# Redesigning a minibinder for a replication initiation protein

The target is a replication initiation protein, or possibly one domain of it.

Target sequence: MVMPLDELEKRIFCYLPIGSNMMVNSKEICRTFDIKDPKTLRDIIHGMVMKGYLIGSSRRKGGGYYLIDDDDERAEAISSLESQVRKEQKRINILKNGNLNEFAKVASEVRNGRN

Starting binder: MDSWDYQREPPDFSREEALEFAKKLKEIVERESEDPEFREKMIKRLDSLIEFFEKGGKEPKFKPLSVKPKSIKDVIFLQLLRMLVRLAERLAKQ

Modelled complex:
Amino acid sequence: MVMPLDELEKRIFCYLPIGSNMMVNSKEICRTFDIKDPKTLRDIIHGMVMKGYLIGSSRRKGGGYYLIDDDDERAEAISSLESQVRKEQKRINILKNGNLNEFAKVASEVRNGRN
Amino acid sequence: MDSWDYQREPPDFSREEALEFAKKLKEIVERESEDPEFREKMIKRLDSLIEFFEKGGKEPKFKPLSVKPKSIKDVIFLQLLRMLVRLAERLAKQ
Repeated sequence: MVMPLDELEKRIFCYLPIGSNMMVNSKEICRTFDIKDPKTLRDIIHGMVMKGYLIGSSRRKGGGYYLIDDDDERAEAISSLESQVRKEQKRINILKNGNLNEFAKVASEVRNGRN
Repeated sequence: MDSWDYQREPPDFSREEALEFAKKLKEIVERESEDPEFREKMIKRLDSLIEFFEKGGKEPKFKPLSVKPKSIKDVIFLQLLRMLVRLAERLAKQ
């Protein structure tokens, strides 16, 4: 069901608290494990989730990561991702349905300082 | 506004429960942390926390450890220390 973690992933996983109460912010994790930056950490965490590890995240108070412990935490982690998916779907729909001829006129107007 | 619904507090330990936990963690770290440099730094921090939990008074300053954990055991010990620091911060506000 879950795929195995590599050594760095195991260390990160064991550092994460159970539940969001004590979530660990990205900068602390990066410093503790010599990870270049929060983006690199986010990619590592993404990979761990894709391996089946239930890691939640929150942006409040500078953000952080935790091990999901109950259905409320599950719902919170999913809700953030669902909101992001809805935003991306909206962006896809706008790009998909835009009228190229009308946009060319808008682009000309903006370039001329009229928009 | 509703962001408070997703924030959770550290465990609801009394000062006495936090003290007992810190003493137990110190004993385990003394026996089971194999990296002497990390072990020494952990014990110094746990001793500061024990003093705070015993005596109360001023909130101790907790700086990040200068030595990074290399083993899974030491990572777990550091995570538990972090929990105790958060408890100390909460109790200091009471």

Every structure and binding outcome here comes from prediction, not measurement.

## R8Y and P69Y

What R8Y and P69Y do, basically, is reduce predicted binding. Both put a large aromatic side chain into a binder loop. Neither this design nor the starting one can be placed reliably on the target, so there are no contacts to explain the drop. The starting binder remains the working design.

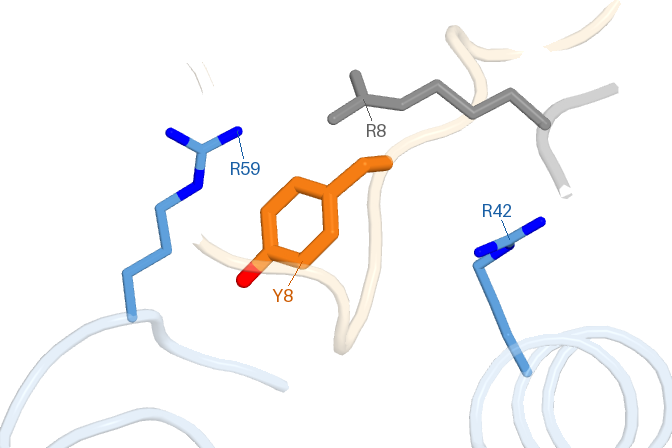
R8Y near target R42 and R59, with the old binder laid onto the new pose, the old side chain gray, the new one orange and target residues blue. Here and below, any dashes link polar atoms that lie close in one sampled model; the text goes by what most predictions agree on, which may be fewer bonds.

## P10K and I72N

The P10K/I72N mutant is expected to bind about as well as the working design. A loop proline becomes a flexible, charged lysine, and a hydrophobic residue in the binder's third helix turns polar. With the pose still uncertain, this says little about either position, and neither replacement is kept.

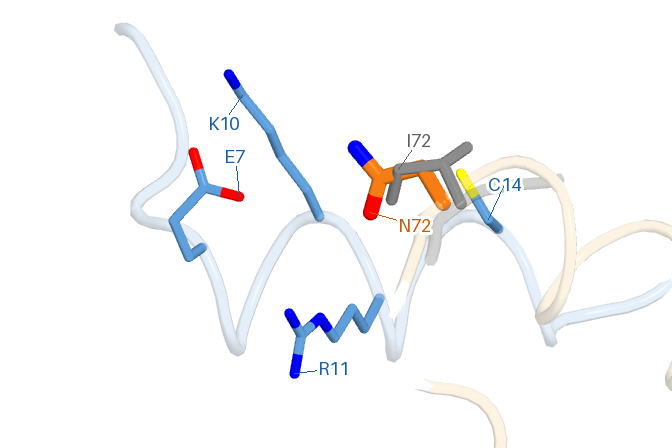
I72N with target E7, K10, R11 and C14.

## V75A

If the binder is given V75A, it will likely bind the target worse. Alanine suits a helix, but it offers less hydrophobic surface than valine. That could be the cost here in helix 3, though neither version docks reliably enough to show it. V75 stays.

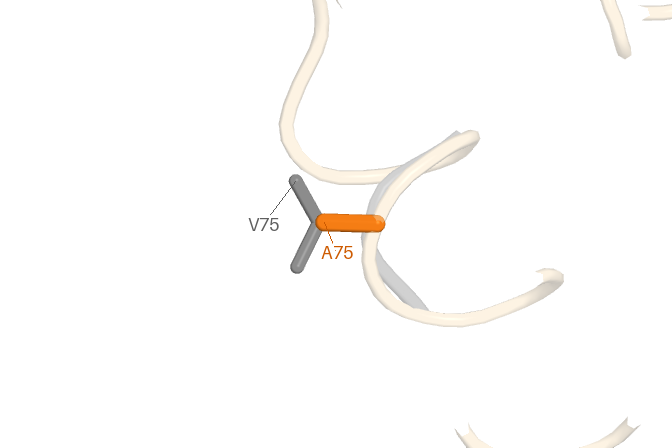
V75A, with the old binder laid onto the new pose and no target residue close enough to draw.

## I76A

What I76A does, basically, is boost predicted binding. The binder now settles into a definite pose, yet A76 itself, in helix 3, makes no lasting contact with the target. Perhaps the bulkier isoleucine keeps the helix from seating, though the contacts cannot confirm that. This becomes the working design.

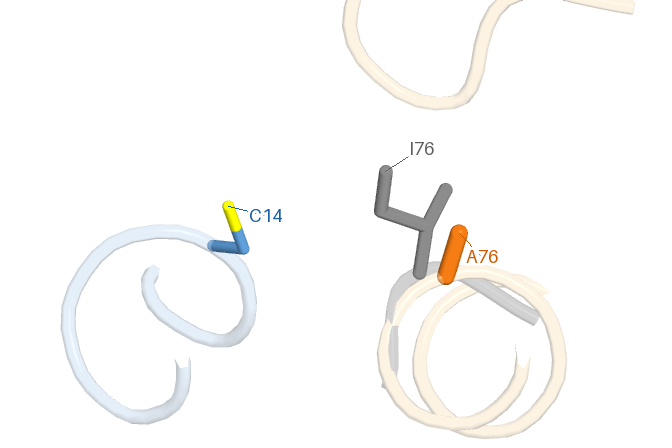
I76A with target C14.

## K68V, K70Q and V75A

The K68V/K70Q/V75A mutant is predicted to bind far less avidly than the working design, and its pose becomes uncertain. Before the replacements, the binder's loop residue K68 rests against target D34, and K70 just grazes target R11. Binder V75 nestles among target R11, C14, Y15 and F33.

Shrinking that valine probably leaves a gap in a largely hydrophobic patch. This fits the earlier V75A result, although the other replacements may contribute. None is kept.

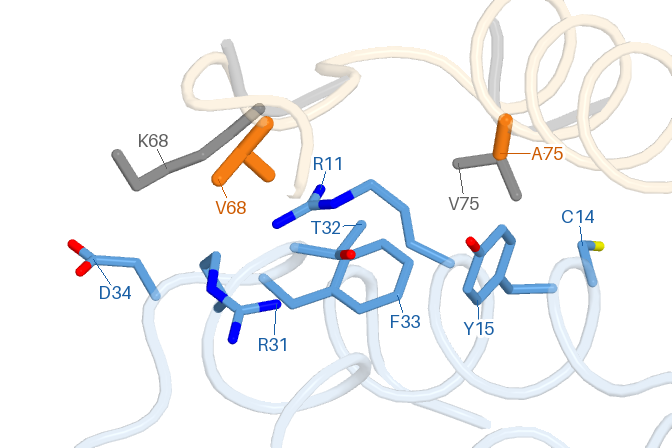
K68V and V75A laid onto the earlier pose, with target R11, C14, Y15, R31, T32, F33 and D34.

## M83Q

If the binder is given M83Q, it will likely bind far worse. M83, in helix 3, only brushes target M22, yet with polar glutamine there the model can no longer place the binder. So light a contact does not explain so large a loss. Methionine may help support the binder's own fold, and it stays.

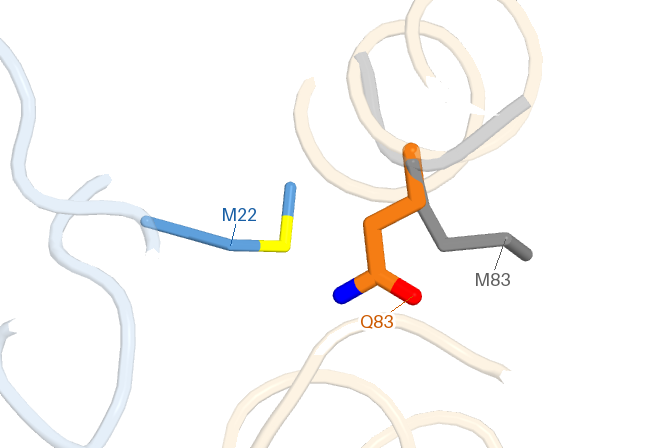
M83Q with target M22.

## Q7M, P10I and K68V

What Q7M, P10I and K68V do, basically, is raise predicted binding. All three sit in binder loops. Q7 lies against target I18, whereas M7 also reaches P17 and forms a backbone-to-backbone hydrogen bond with I18. I10 takes over the proline's contact with target M22. Position 68 shifts from target D34 to F33, a natural partner for nonpolar valine.

Nearby, binder P69 gains contact with target F33 and a backbone hydrogen bond to R11. Binder R8 loses its salt bridge to target E73, and binder Q79 loses its hydrogen bond to the target's C14 backbone. Better hydrophobic packing may outweigh those losses, but no single replacement can take the credit. All three enter the working design.

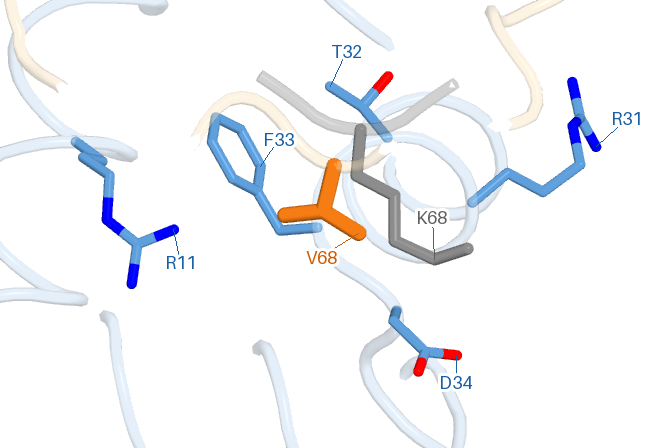
K68V with target R11, R31, T32, F33 and D34.

## M7T and A18G

The M7T/A18G mutant is expected to bind more avidly than the working design. T7 gives up methionine's packing against target I18 but still touches P17, and its small polar side chain can hydrogen bond to the I18 backbone. Position 18, in the binder's first helix, has no stable target contact as either alanine or glycine.

Binder Q79 also regains its bond to the target's C14 backbone and settles against Y15. The gain may come from these polar contacts, though the two replacements are not tested separately. Both carry forward.

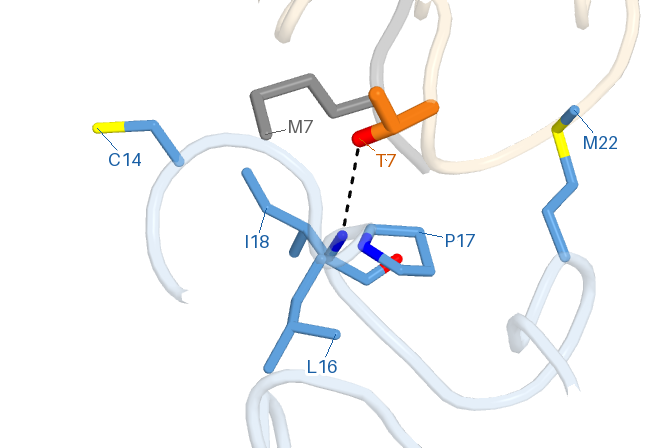
M7T with target C14, L16, P17, I18 and M22.

## I10F, Q79F and R82Q

If the binder is given I10F, Q79F and R82Q, it will likely bind far worse. No reliable pose remains. In the working design, loop residue I10 touches target M22, while Q79 in helix 3 hydrogen bonds to the backbone of target C14 and Y15. One turn along, R82 bonds to the backbone of target M22 and M23, leans on V24 and forms a salt bridge with E28.

A phenylalanine side chain cannot replace Q79's hydrogen bonds, and glutamine lacks arginine's charge and reach. Either change could be costly, as could the extra bulk at position 10. All are dropped.

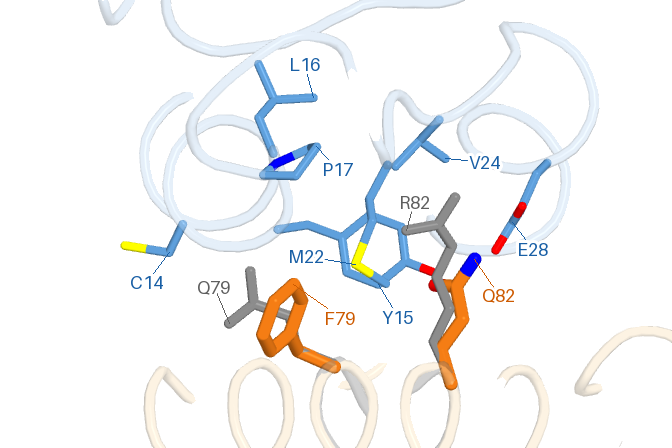
R82Q and Q79F laid onto the earlier pose, with target C14, Y15, L16, P17, M22, V24 and E28.

## L78M, Q79M and R86Y

What L78M, Q79M and R86Y do, basically, is sharply reduce predicted binding. They also leave the docking unresolved. All lie in helix 3, where L78 and Q79 normally press against target Y15, and R86 against target M22. Methionine is close to glutamine in size but lacks its amide, so lost backbone bonds are again a plausible cause. The other replacements may share the blame, and the working design stands.

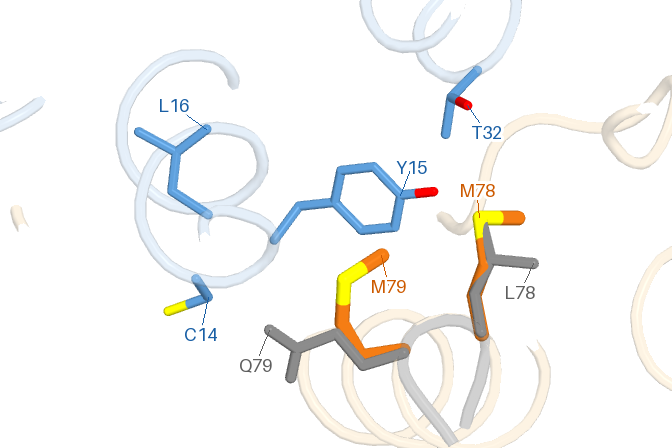
Q79M and L78M laid onto the earlier pose, with target C14, Y15, L16 and T32.

## P64I and R82Y

The P64I/R82Y mutant is predicted to bind far less avidly than the working design, with no dependable pose. Binder P64 lies against target R31, and replacing it may loosen its loop. Tyrosine at position 82 cannot form the salt bridge with target E28 and is unlikely to reproduce arginine's backbone bonds. The two effects cannot be separated, and neither replacement is kept.

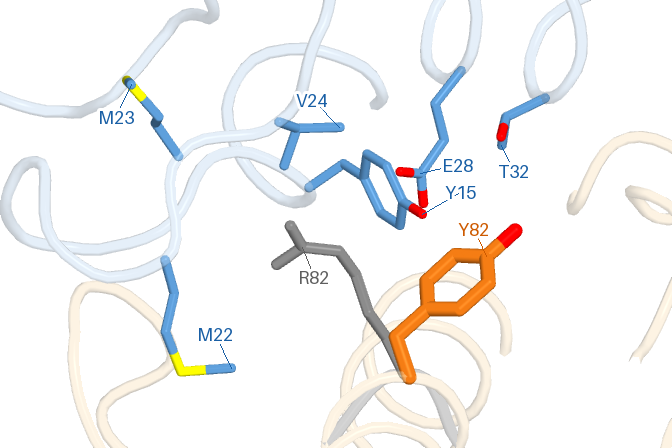
R82Y laid onto the earlier pose, with target Y15, M22, M23, V24, E28 and T32.

## K61P

If the binder is given K61P, it will likely bind the target better. Neither lysine nor proline at this loop position holds a contact with the target. Elsewhere, however, binder W4 and Q79 each gain a hydrogen bond to the backbone of target L16. Proline restricts backbone motion, so it may help indirectly by steadying the loop in a shape that suits the complex. K61P joins the working design.

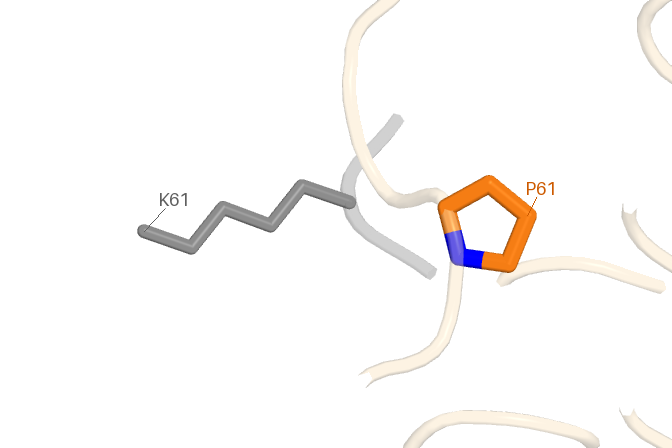
K61P, with the old binder laid onto the new pose and no target residue close enough to draw.

## V68H

What V68H does, basically, is leave predicted binding about as it was. Valine sits against target F33. Histidine instead touches T32 and D34 and hydrogen bonds to the backbone of R31 and T32. The loop seems to trade hydrophobic contact for polar contacts of similar worth, so the working design keeps V68.

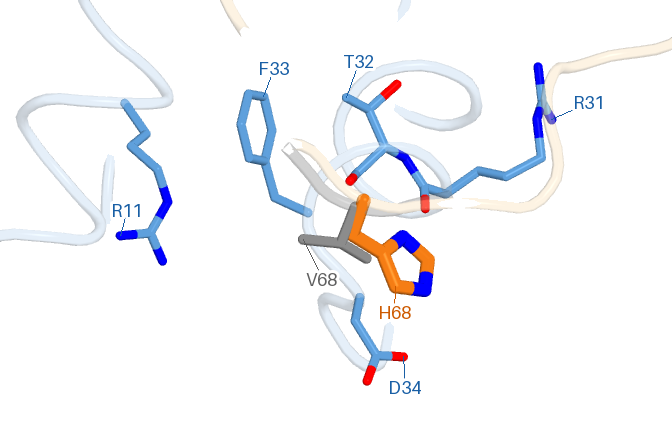
V68H with target R11, R31, T32, F33 and D34.

## I72P and M83Q

The I72P/M83Q mutant is expected to bind far less avidly than the working design, and it cannot be docked with confidence. Binder I72 lies across target K10, R11 and C14, and proline could disturb both that packing and helix 3. But M83Q, which removes a marginal contact with target M22, already causes a large predicted loss alone, so the proline's share is unknown. Both are discarded.

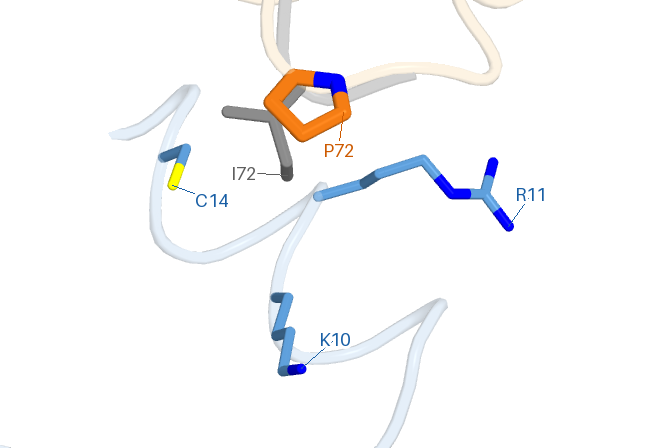
I72P laid onto the earlier pose, with target K10, R11 and C14.

## W4N, T7M and I72P

If the binder is given W4N, T7M and I72P, it will likely bind far worse. The pose again becomes unreliable. Binder loop residue W4 fits among target F13, C14, I18 and L67 and hydrogen bonds to the backbone of C14 and L16. Asparagine is too small and polar to fill that space.

T7M swaps out the threonine that bonds to target I18, but methionine has served here in a well-defined complex. Suspicion therefore falls more on W4N and I72P. None carries forward.

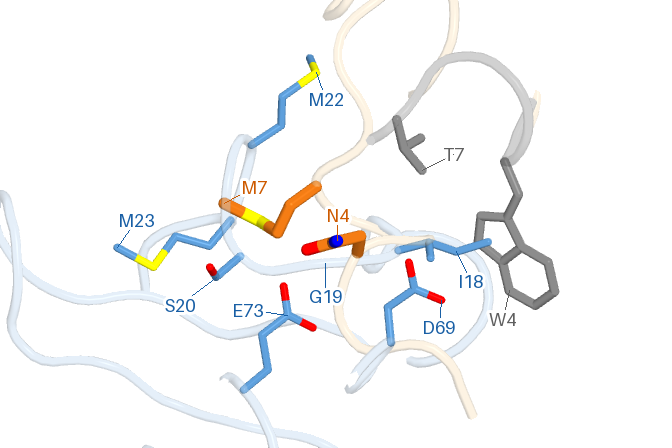
W4N and T7M laid onto the earlier pose, with target I18, G19, S20, M22, M23, D69 and E73.

## P64N, P69L and L78M

What P64N, P69L and L78M do, basically, is cut predicted binding steeply. No clear pose survives. Binder P64 normally meets target R31, while P69 rests on T32 and F33 and bonds through its backbone to R11. Removing both prolines may leave the loop too flexible to hold these contacts. L78M also alters the packing against target Y15, so the cause is uncertain. The working design is unchanged.

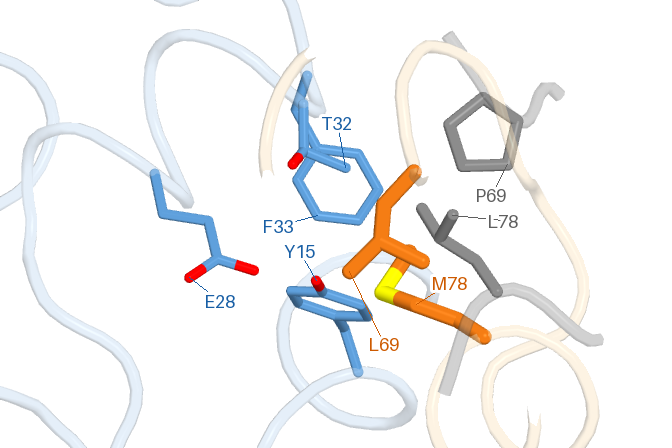
P69L and L78M laid onto the earlier pose, with target Y15, E28, T32 and F33.

## Y6W, Q79L and R82K

The Y6W/Q79L/R82K mutant is predicted to bind far less avidly than the working design, and its placement is uncertain. Y6, in a binder loop, only skims target M22. Leucine cannot supply Q79's side-chain bonds to the backbone of target C14, Y15 and L16. Lysine keeps R82's charge but lacks the broad guanidinium group that can engage target E28 and the M22 and M23 backbone together. These polar losses are the likeliest explanation, though neither is isolated. None of the replacements is kept.

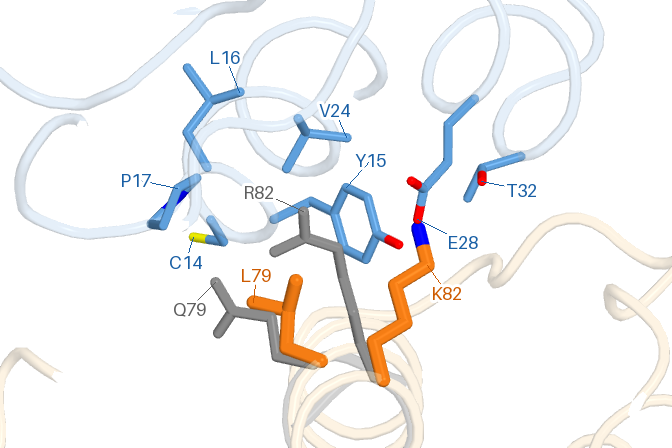
R82K and Q79L laid onto the earlier pose, with target C14, Y15, L16, P17, V24, E28 and T32.

## The final design

The best design carries Q7T, P10I, A18G, K61P, K68V and I76A. It is predicted to bind far better than the starting binder, and its interface is modelled with confidence.

Final sequence: MDSWDYTREIPDFSREEGLEFAKKLKEIVERESEDPEFREKMIKRLDSLIEFFEKGGKEPPFKPLSVVPKSIKDVAFLQLLRMLVRLAERLAKQ

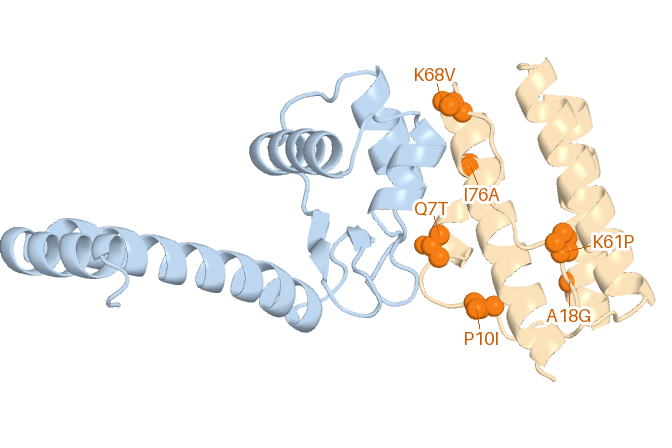
The final complex, with the target pale blue, the binder pale orange and the side chains that differ from the start as orange spheres.

## What this target wants

The predictions favor hydrophobic cover for the target's helix and loop from R11 to I18, along with nearby F33. The binder supplies a large aromatic at W4 and branched nonpolar side chains at I72, V75 and L78. They also favor polar groups that reach exposed target backbone: threonine at 7, glutamine at 79 and arginine at 82, which also pairs with target E28.

Around this core, binder I10 and R86 meet target M22, and binder R8 forms a salt bridge with target D69. The binder loop running past target R31 to F33 does best with prolines at 61, 64 and 69, while position 68 accepts valine or histidine.

The predictions argue against trimming V75, putting glutamine at 83 or restoring isoleucine in place of the small alanine at 76. Replacing W4, Q79, R82, P64 or P69 also looks risky, although those changes are only tested alongside others.